# Side-chain substitutions in a minibinder against a pentapeptide repeat protein

The starting design was an 84-residue minibinder that laid two helices across the loops of a pentapeptide repeat-containing protein from Cyanophyceae.

Target: MSGKDFSRANLGGVDLSQADLSGANLSQADLWGANLSQANLAEANLTGADLLGANLIGADLTKATLSGANLHGAQLKDAKLTGVDLNDVDLSNTFISGAIMPDGTLHH

Starting design: SEEEMEEELSILRKIFRNLNLIVVDIMLEIYDALKEEVEKEGGENVEEKIEEVEDFVLYIKNKIISPLRKIHKELIELIIEAHQ

A model of the two together, with the target as the first chain:
Amino acid sequence: MSGKDFSRANLGGVDLSQADLSGANLSQADLWGANLSQANLAEANLTGADLLGANLIGADLTKATLSGANLHGAQLKDAKLTGVDLNDVDLSNTFISGAIMPDGTLHH
Amino acid sequence: SEEEMEEELSILRKIFRNLNLIVVDIMLEIYDALKEEVEKEGGENVEEKIEEVEDFVLYIKNKIISPLRKIHKELIELIIEAHQ
């Protein structure tokens, strides 16, 4: 699945735990309620993706693009966000304890 | 017909997204209420206790969502079979 084009795909509620999605194009994909726990999303394009309530616990999002993504209720506990630009990403309703933040520091 | 099948699958996706939103919003309200109680109590290890609340809430959310994923998949299969 690495590097594959899933732009605008209907992947709501799909179990993708531990999947290799590195470099995948998931822009504007429906991923609400998906299980992405421990998935490799390094360098993936998640621009505008719908991640409502998605399980991203322990996922590797190193250098992923999250601009415009819907993360309402998303579970980012222990996720790796190294190198991600979070400037236009709303994290106010996310579960993010233990994540490695863009600068490499641990979120409390 | 294929058009009827696709319309039914589209409706099903909307229903299950709405169910996910309802569960998420309920769990966020429970998290906020329990976090507030921990903060009002105060004392040592407030941050640790808040992480325990988060872990509890996420555990419960996933116990609700996992069966919903299975039901969604089964209903997709039934719709497809009904249009064969």
């Amino acid at each position: 699945m690495s590097g594959k084009d899933f732009s605008r795909a209907n992947l709501g509620g799909v179990d993708l735990s531990q999947a290799d999605l590195s470099g995948a194009n998931l822009s504007q994909a429906d991923l609400w309620g998906a299980n992405l726990s421990q998935a490799n999303l390094a360098e993936a394009n998640l621009t505008g993706a719908d991640l409502l309530g998605a399980n991203l616990i322990g996922a590797d999002l190193t250098k992923a693009t999250l601009s415009g993504a819907n993360l309402h209720g998303a579970q980012l506990k222990d996720a790796k966000l190294t190198g991600v630009d979070l400037n236009d990403v709303d994290l106010s309703n996310t579960f993010i304890s233990g994540a490695i933040m863009p600068d490499g520091t641990l979120h409390h | 017909s294929e058009e009827e099948m696709e319309e039914e699958l589209s409706i099903l996706r909307k229903i299950f997204r709405n169910l996910n939103l309802i569960v998420v919003d309920i769990m966020l309200e429970i998290y906020d209420a329990l976090k507030e109680e921990v903060e009002k109590e105060g004392g040592e290890n407030v941050e640790e206790k808040i992480e325990e609340v988060e872990d509890f809430v996420l555990y419960i959310k996933n116990k609700i969502i996992s069966p919903l994923r299975k039901i969604h998949k089964e209903l997709i299969e039934l719709i497809i079979e009904a249009h064969q």

Helix 1 of the binder ran past target Trp32, Leu52 and His72 to Phe95, while helix 2 returned from Phe95 past Gln75 to Trp32. Binder Arg17 and Asp55 formed salt bridges with target Asp50 and Lys77, respectively. All structures and effects were computed, by comparing predicted interfaces, and none was measured.

## Step 1: Phe16Tyr and Glu54Phe

With Phe16Tyr and Glu54Phe, predicted engagement of the target waned sharply. Tyr16 still lay against target Trp32. Phe54 touched target Lys77 and Phe95 but could not keep the glutamate's hydrogen bond to Ser97, and binder Val57 and Leu58 lost contact with Phe95.

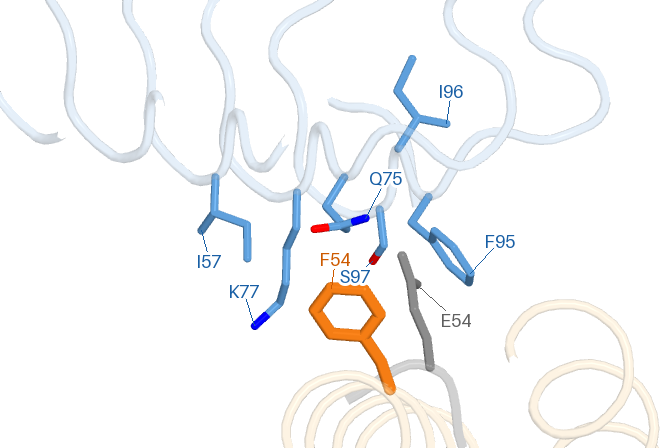
Glu54Phe near target Lys77, Phe95 and Ser97, with the old side chain gray, the new one orange and target residues blue. The close-ups each come from a single predicted structure, whose polar contacts are dashed; the description keeps to bonds found in a majority of the models.

## Step 2: Leu21Ala and Leu28Asn

Leu21Ala with Leu28Asn appeared unfavorable to predicted binding. Ala21 still reached target Leu52, but Asn28 only grazed target Asn93 and Phe95, where leucine had packed. Reduced nonpolar coverage was a plausible cause.

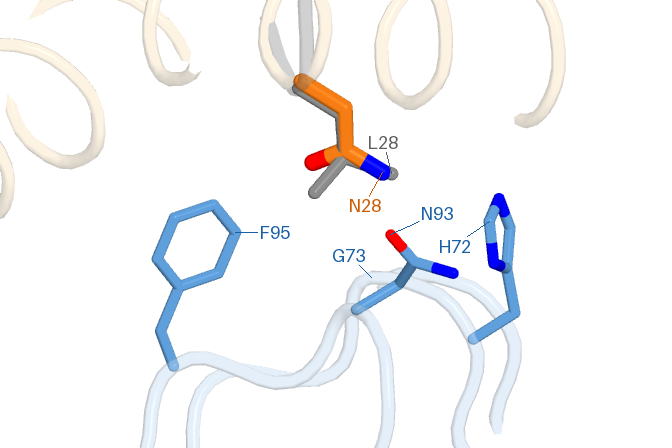
Leu28Asn near target Asn93 and Phe95.

## Step 3: Asn20Ser

Asn20Ser brought a large loss of predicted affinity. Serine still touched target Trp32, but binder Arg13 left target Asn10 for salt bridges with Asp30 and Asp50, and binder Val57 lost target Phe95. The smaller side chain may have let the binder settle differently.

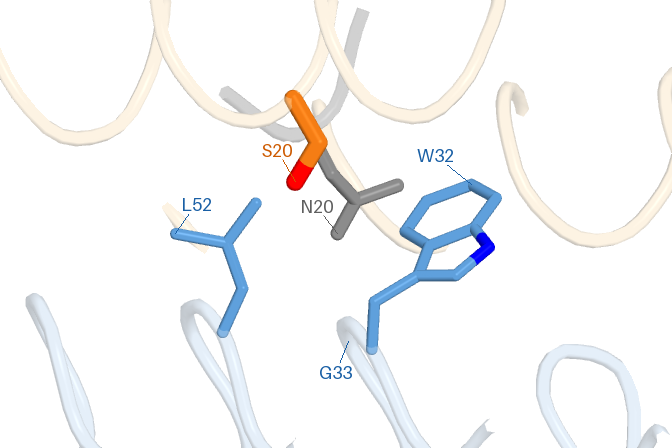
Asn20Ser near target Trp32, Gly33 and Leu52.

## Step 4: Asp25Leu and Arg69His

The Asp25Leu, Arg69His variant was predicted to bind far less tightly than the current lead. Leu25 could not replace aspartate's hydrogen bond to target His72. The shorter His69 kept the bond to the target Gly33 backbone but no longer reached Asn35. Either loss could have mattered.

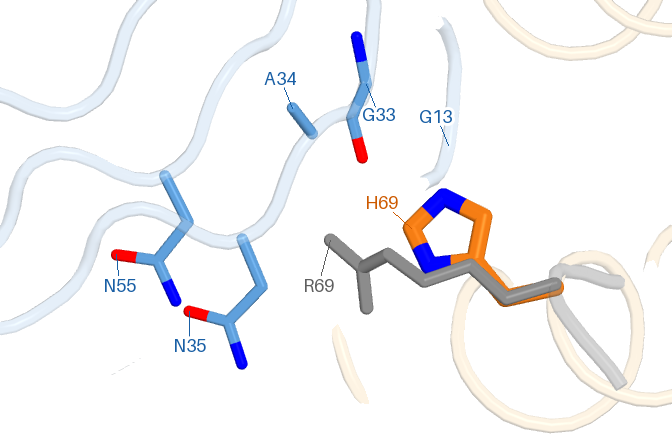
Arg69His near target Gly13, Gly33 and Asn35.

## Step 5: Val24Gln and Glu54Thr

Val24Gln with Glu54Thr fared far worse than the current lead. Valine had rested on target His72, and glutamate on target Phe95 and Ser97. The variant could not be placed reliably, leaving its contacts unknown.

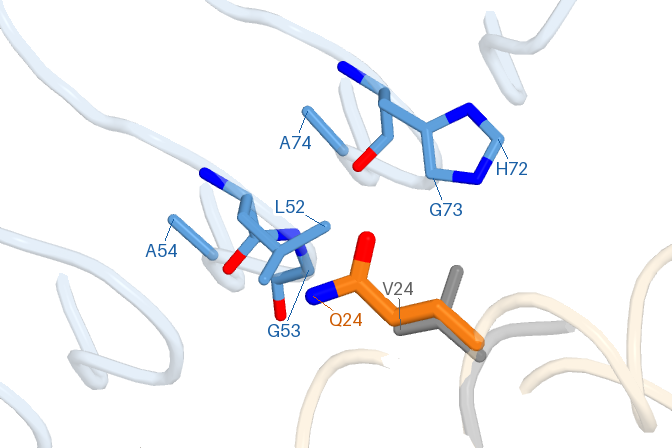
Val24Gln, laid onto the earlier design's pose, near target Leu52, His72 and Gly73.

## Step 6: Leu28Thr and His72Asn

After Leu28Thr and His72Asn in the binder, expected affinity was much lower. Thr28 only brushed target Phe95, and Asn72 lost the histidine's contact with target Trp32. Both aromatic residues thus seemed less well covered.

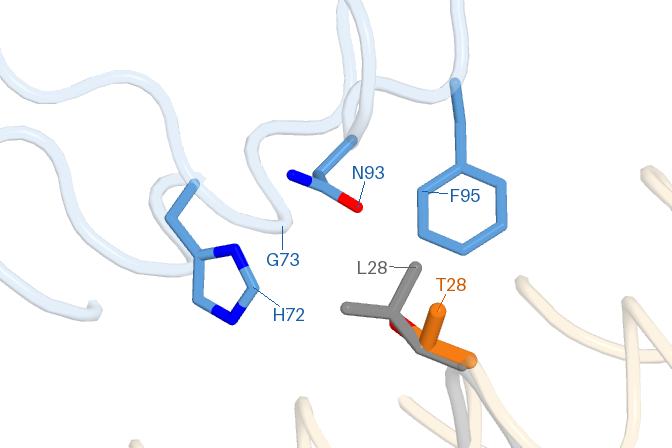
Leu28Thr near target Asn93 and Phe95.

## Step 7: Phe16Leu and Leu28Met

Modelled engagement weakened with Phe16Leu and Leu28Met. Leu16 stayed on target Trp32, and Met28 added target His72 to Asn93 and Phe95. However, binder Val24, Val57 and Lys61 each lost a contact, suggesting that keeping nonpolar character did not ensure the same fit.

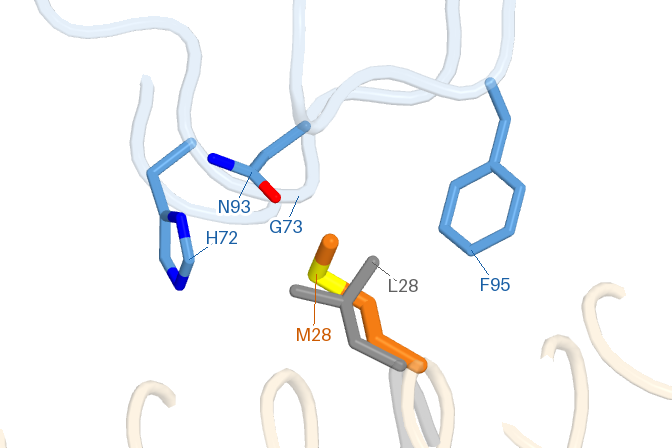
Leu28Met near target His72, Asn93 and Phe95.

## Step 8: Val24Glu

Val24Glu seemed highly unfavorable to predicted binding. No dependable binding arrangement emerged. As with glutamine earlier, a longer polar side chain may have been hard to accommodate where valine had met target His72.

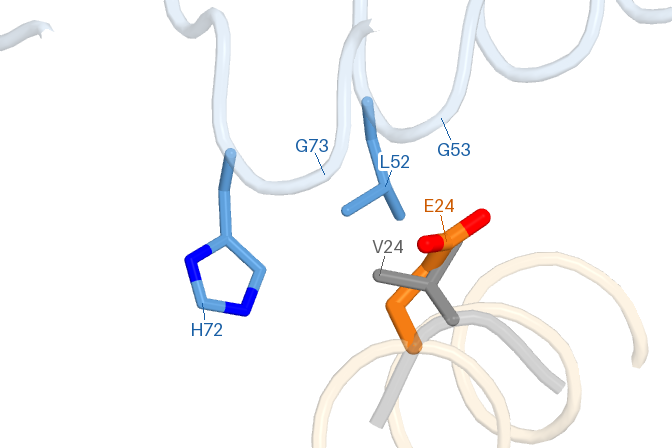
Val24Glu near target Leu52, His72 and Gly73.

## Step 9: Phe16His and Glu54Leu

Phe16His with Glu54Leu produced a steep fall in predicted affinity. The binder's placement was too uncertain to assign contacts. The pair made the partner of target Trp32 more polar and removed the carboxylate that had bonded to target Ser97, but these effects could not be separated.

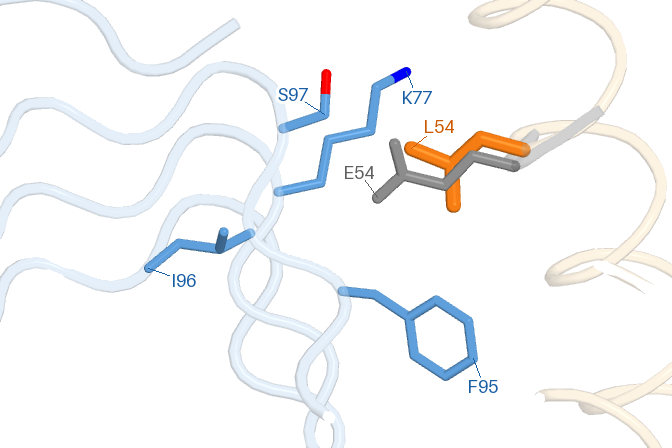
Glu54Leu near target Lys77, Phe95 and Ser97.

## Step 10: Val24Ala

The Val24Ala variant was predicted to bind more tightly and became the current lead. Alanine gave up target His72 and only skimmed Gly73, yet binder Glu54 gained packing and a backbone hydrogen bond at target Ser97, and binder Leu58 reached target Lys77. Less bulk here probably let the helices seat better, consistent with the results for longer side chains.

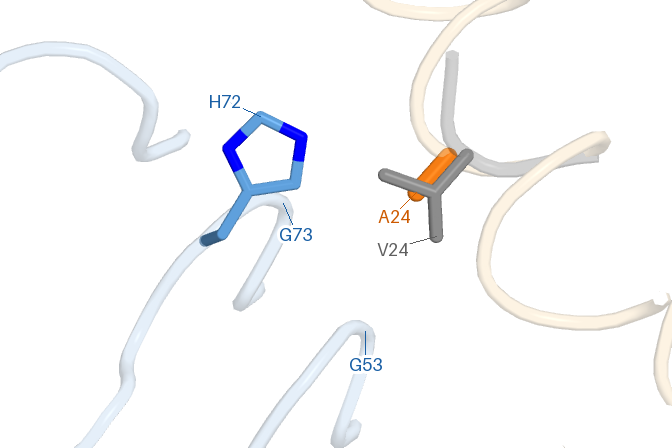
Val24Ala near target Gly53, His72 and Gly73.

## Step 11: Asn20Phe and Ile65Ala

Asn20Phe with Ile65Ala outperformed the current lead, and both were carried forward. Phe20 covered target Gly33 as well as Trp32, while Ala65 dropped isoleucine's marginal contact with Gly33. An aromatic ring can lie close against glycine's exposed backbone, which may have helped, although neither substitution was tested alone.

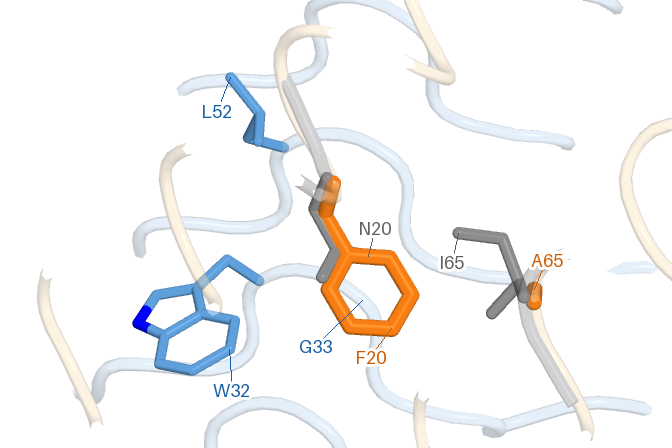
Asn20Phe and Ile65Ala near target Trp32, Gly33 and Leu52.

## Step 12: Glu51Asp

After Glu51Asp, expected affinity was about the same, and the current lead stood. Both acidic side chains made only glancing contact with target Ser97, so length apparently mattered little at this edge.

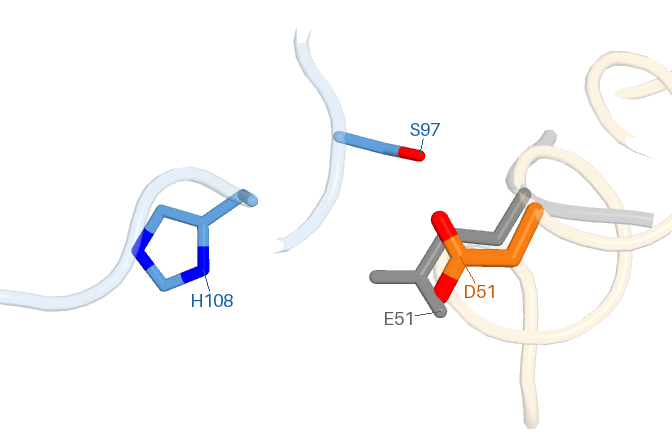
Glu51Asp near target Ser97 and His108.

## Step 13: Met27Gly and Lys61Met

Predicted engagement intensified with Met27Gly and Lys61Met, and this variant became the current lead. Position 27 remained marginal to target Phe95. Met61 traded lysine's Gln75 contact and Gly53 backbone hydrogen bond for packing on target Phe95, and binder Phe20 gained target Gly13. Added nonpolar coverage was a plausible explanation, though the substitutions were not separated.

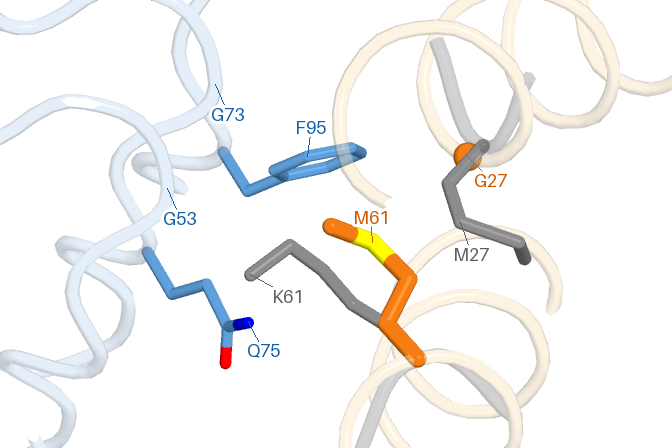
Lys61Met and Met27Gly near target Gly53, Gln75 and Phe95.

## Step 14: Arg17Ile and Leu58Tyr

Arg17Ile with Leu58Tyr proved strongly unfavorable to modelled binding. Ile17 stayed on target Trp32 but forfeited the salt bridge with Asp50. Tyr58 kept leucine's contacts and added target Ile57, while binder Glu54 lost target Phe95. Lost charge pairing or added bulk could have been responsible.

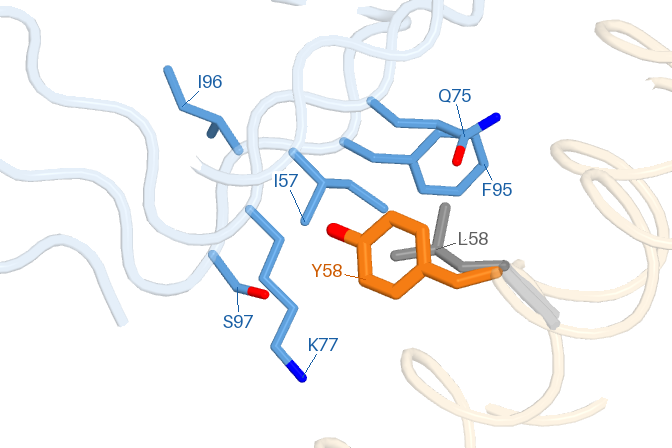
Leu58Tyr near target Ile57, Gln75, Lys77 and Phe95.

## Step 15: Leu21Ile and Arg69Lys

Leu21Ile with Arg69Lys gave a loss of predicted affinity. Ile21 still met target Leu52. Lys69 kept the hydrogen bond to the target Gly33 backbone but, like histidine earlier, lost Asn35, hinting that arginine's reach mattered. Binder Phe20 also lost target Gly13.

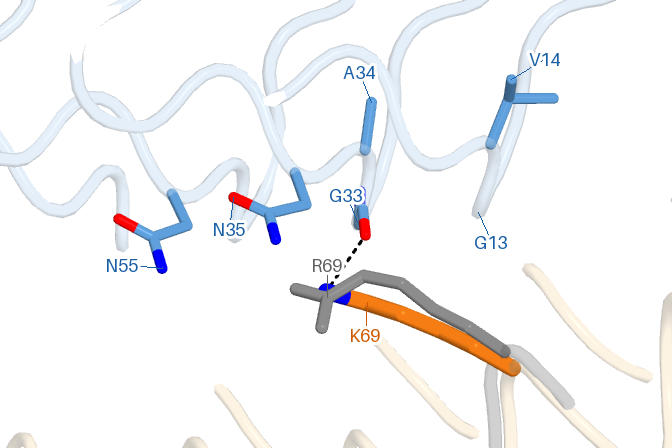
Arg69Lys near target Gly13, Gly33 and Asn35.

## Step 16: Asp55Val

The Asp55Val variant was predicted to bind about as tightly as the current lead and was not adopted. Packing against target Lys77 replaced the salt bridge, and binder His72 gained a hydrogen bond to the target Gly12 backbone. This charge pair therefore appeared replaceable.

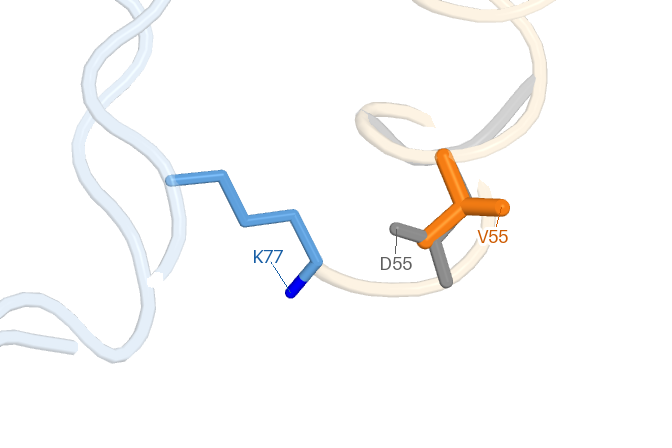
Asp55Val near target Lys77.

## Step 17: Ser1Asp

Ser1Asp scored on a par with the current lead and was not retained. Neither residue at the binder's amino terminus made steady contact with the target.

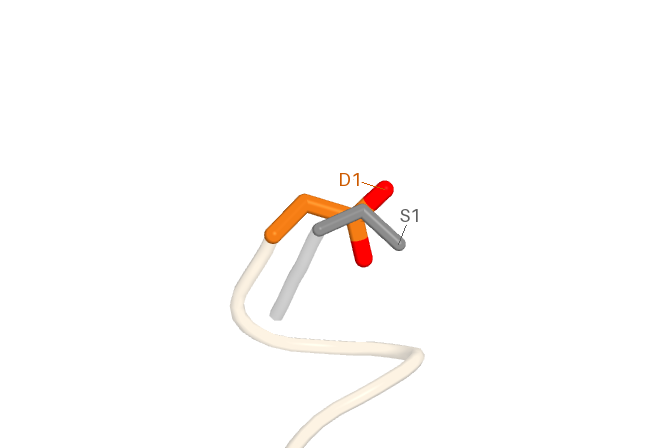
Ser1Asp, with no target residue close enough to be drawn.

## Step 18: Glu54Trp

After Glu54Trp, computed affinity was lower. Tryptophan packed against target Phe95, Ile96 and Ser97 and kept a bond to the Ser97 backbone, but lost glutamate's hydrogen bonds to the Ile96 backbone and Ser97 side chain. Binder Tyr31 also left target Phe95. Extra surface evidently did not make up for these losses.

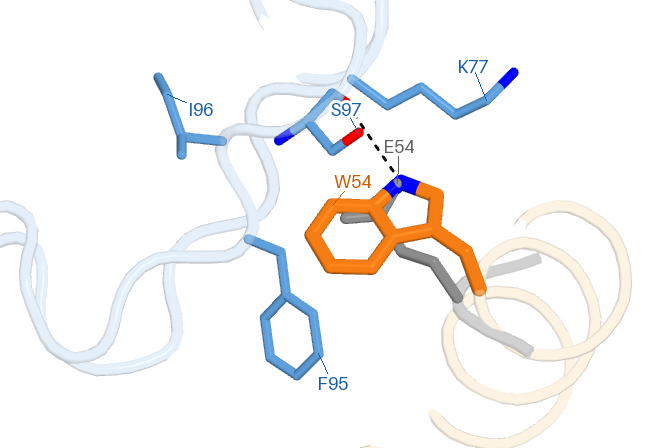
Glu54Trp near target Phe95, Ile96 and Ser97.

## The final design

The best design came from step 13 and carried Asn20Phe, Val24Ala, Met27Gly, Lys61Met and Ile65Ala. It was predicted to bind far better than the starting design, with a confidently modelled interface.

Final design: SEEEMEEELSILRKIFRNLFLIVADIGLEIYDALKEEVEKEGGENVEEKIEEVEDFVLYIMNKIASPLRKIHKELIELIIEAHQ

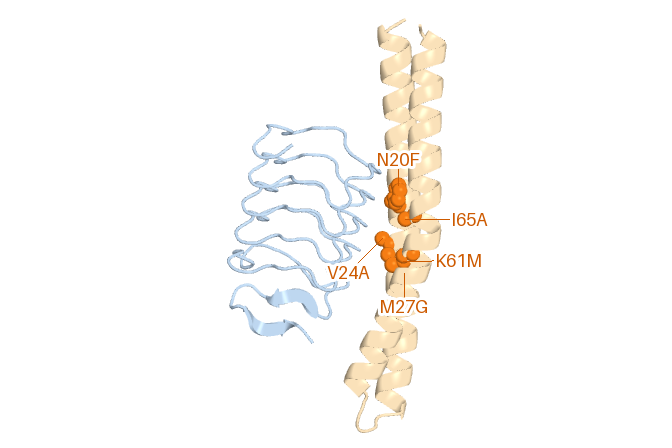
The whole final complex, with the target pale blue, the binder pale orange and side chains that differ from the start as orange spheres.

## What the target wants from a binder

The predictions favored covering two aromatic residues of the target. Trp32 was met by binder Phe16, Phe20 and His72, along with Arg13 and Arg17. Phe95 was surrounded mainly by nonpolar side chains, namely binder Leu28, Tyr31, Val57, Leu58 and Met61. Between these patches, binder Leu21 rested on target Leu52, and a small alanine was preferred at position 24.

The favored polar contacts were binder Glu54 with target Ile96 and Ser97, Arg17 with target Asp50, Asp25 with target His72, and Arg69 with target Gly33 and Asn35. Of these binder residues, only Glu54 was replaced alone, so the evidence for the others was weaker.

The predictions argued against long polar side chains at binder position 24, serine at 20 and replacement of Glu54. Small polar residues at 28 also fared poorly, though only in paired substitutions. Positions 1, 51 and 55 tolerated the changes tried.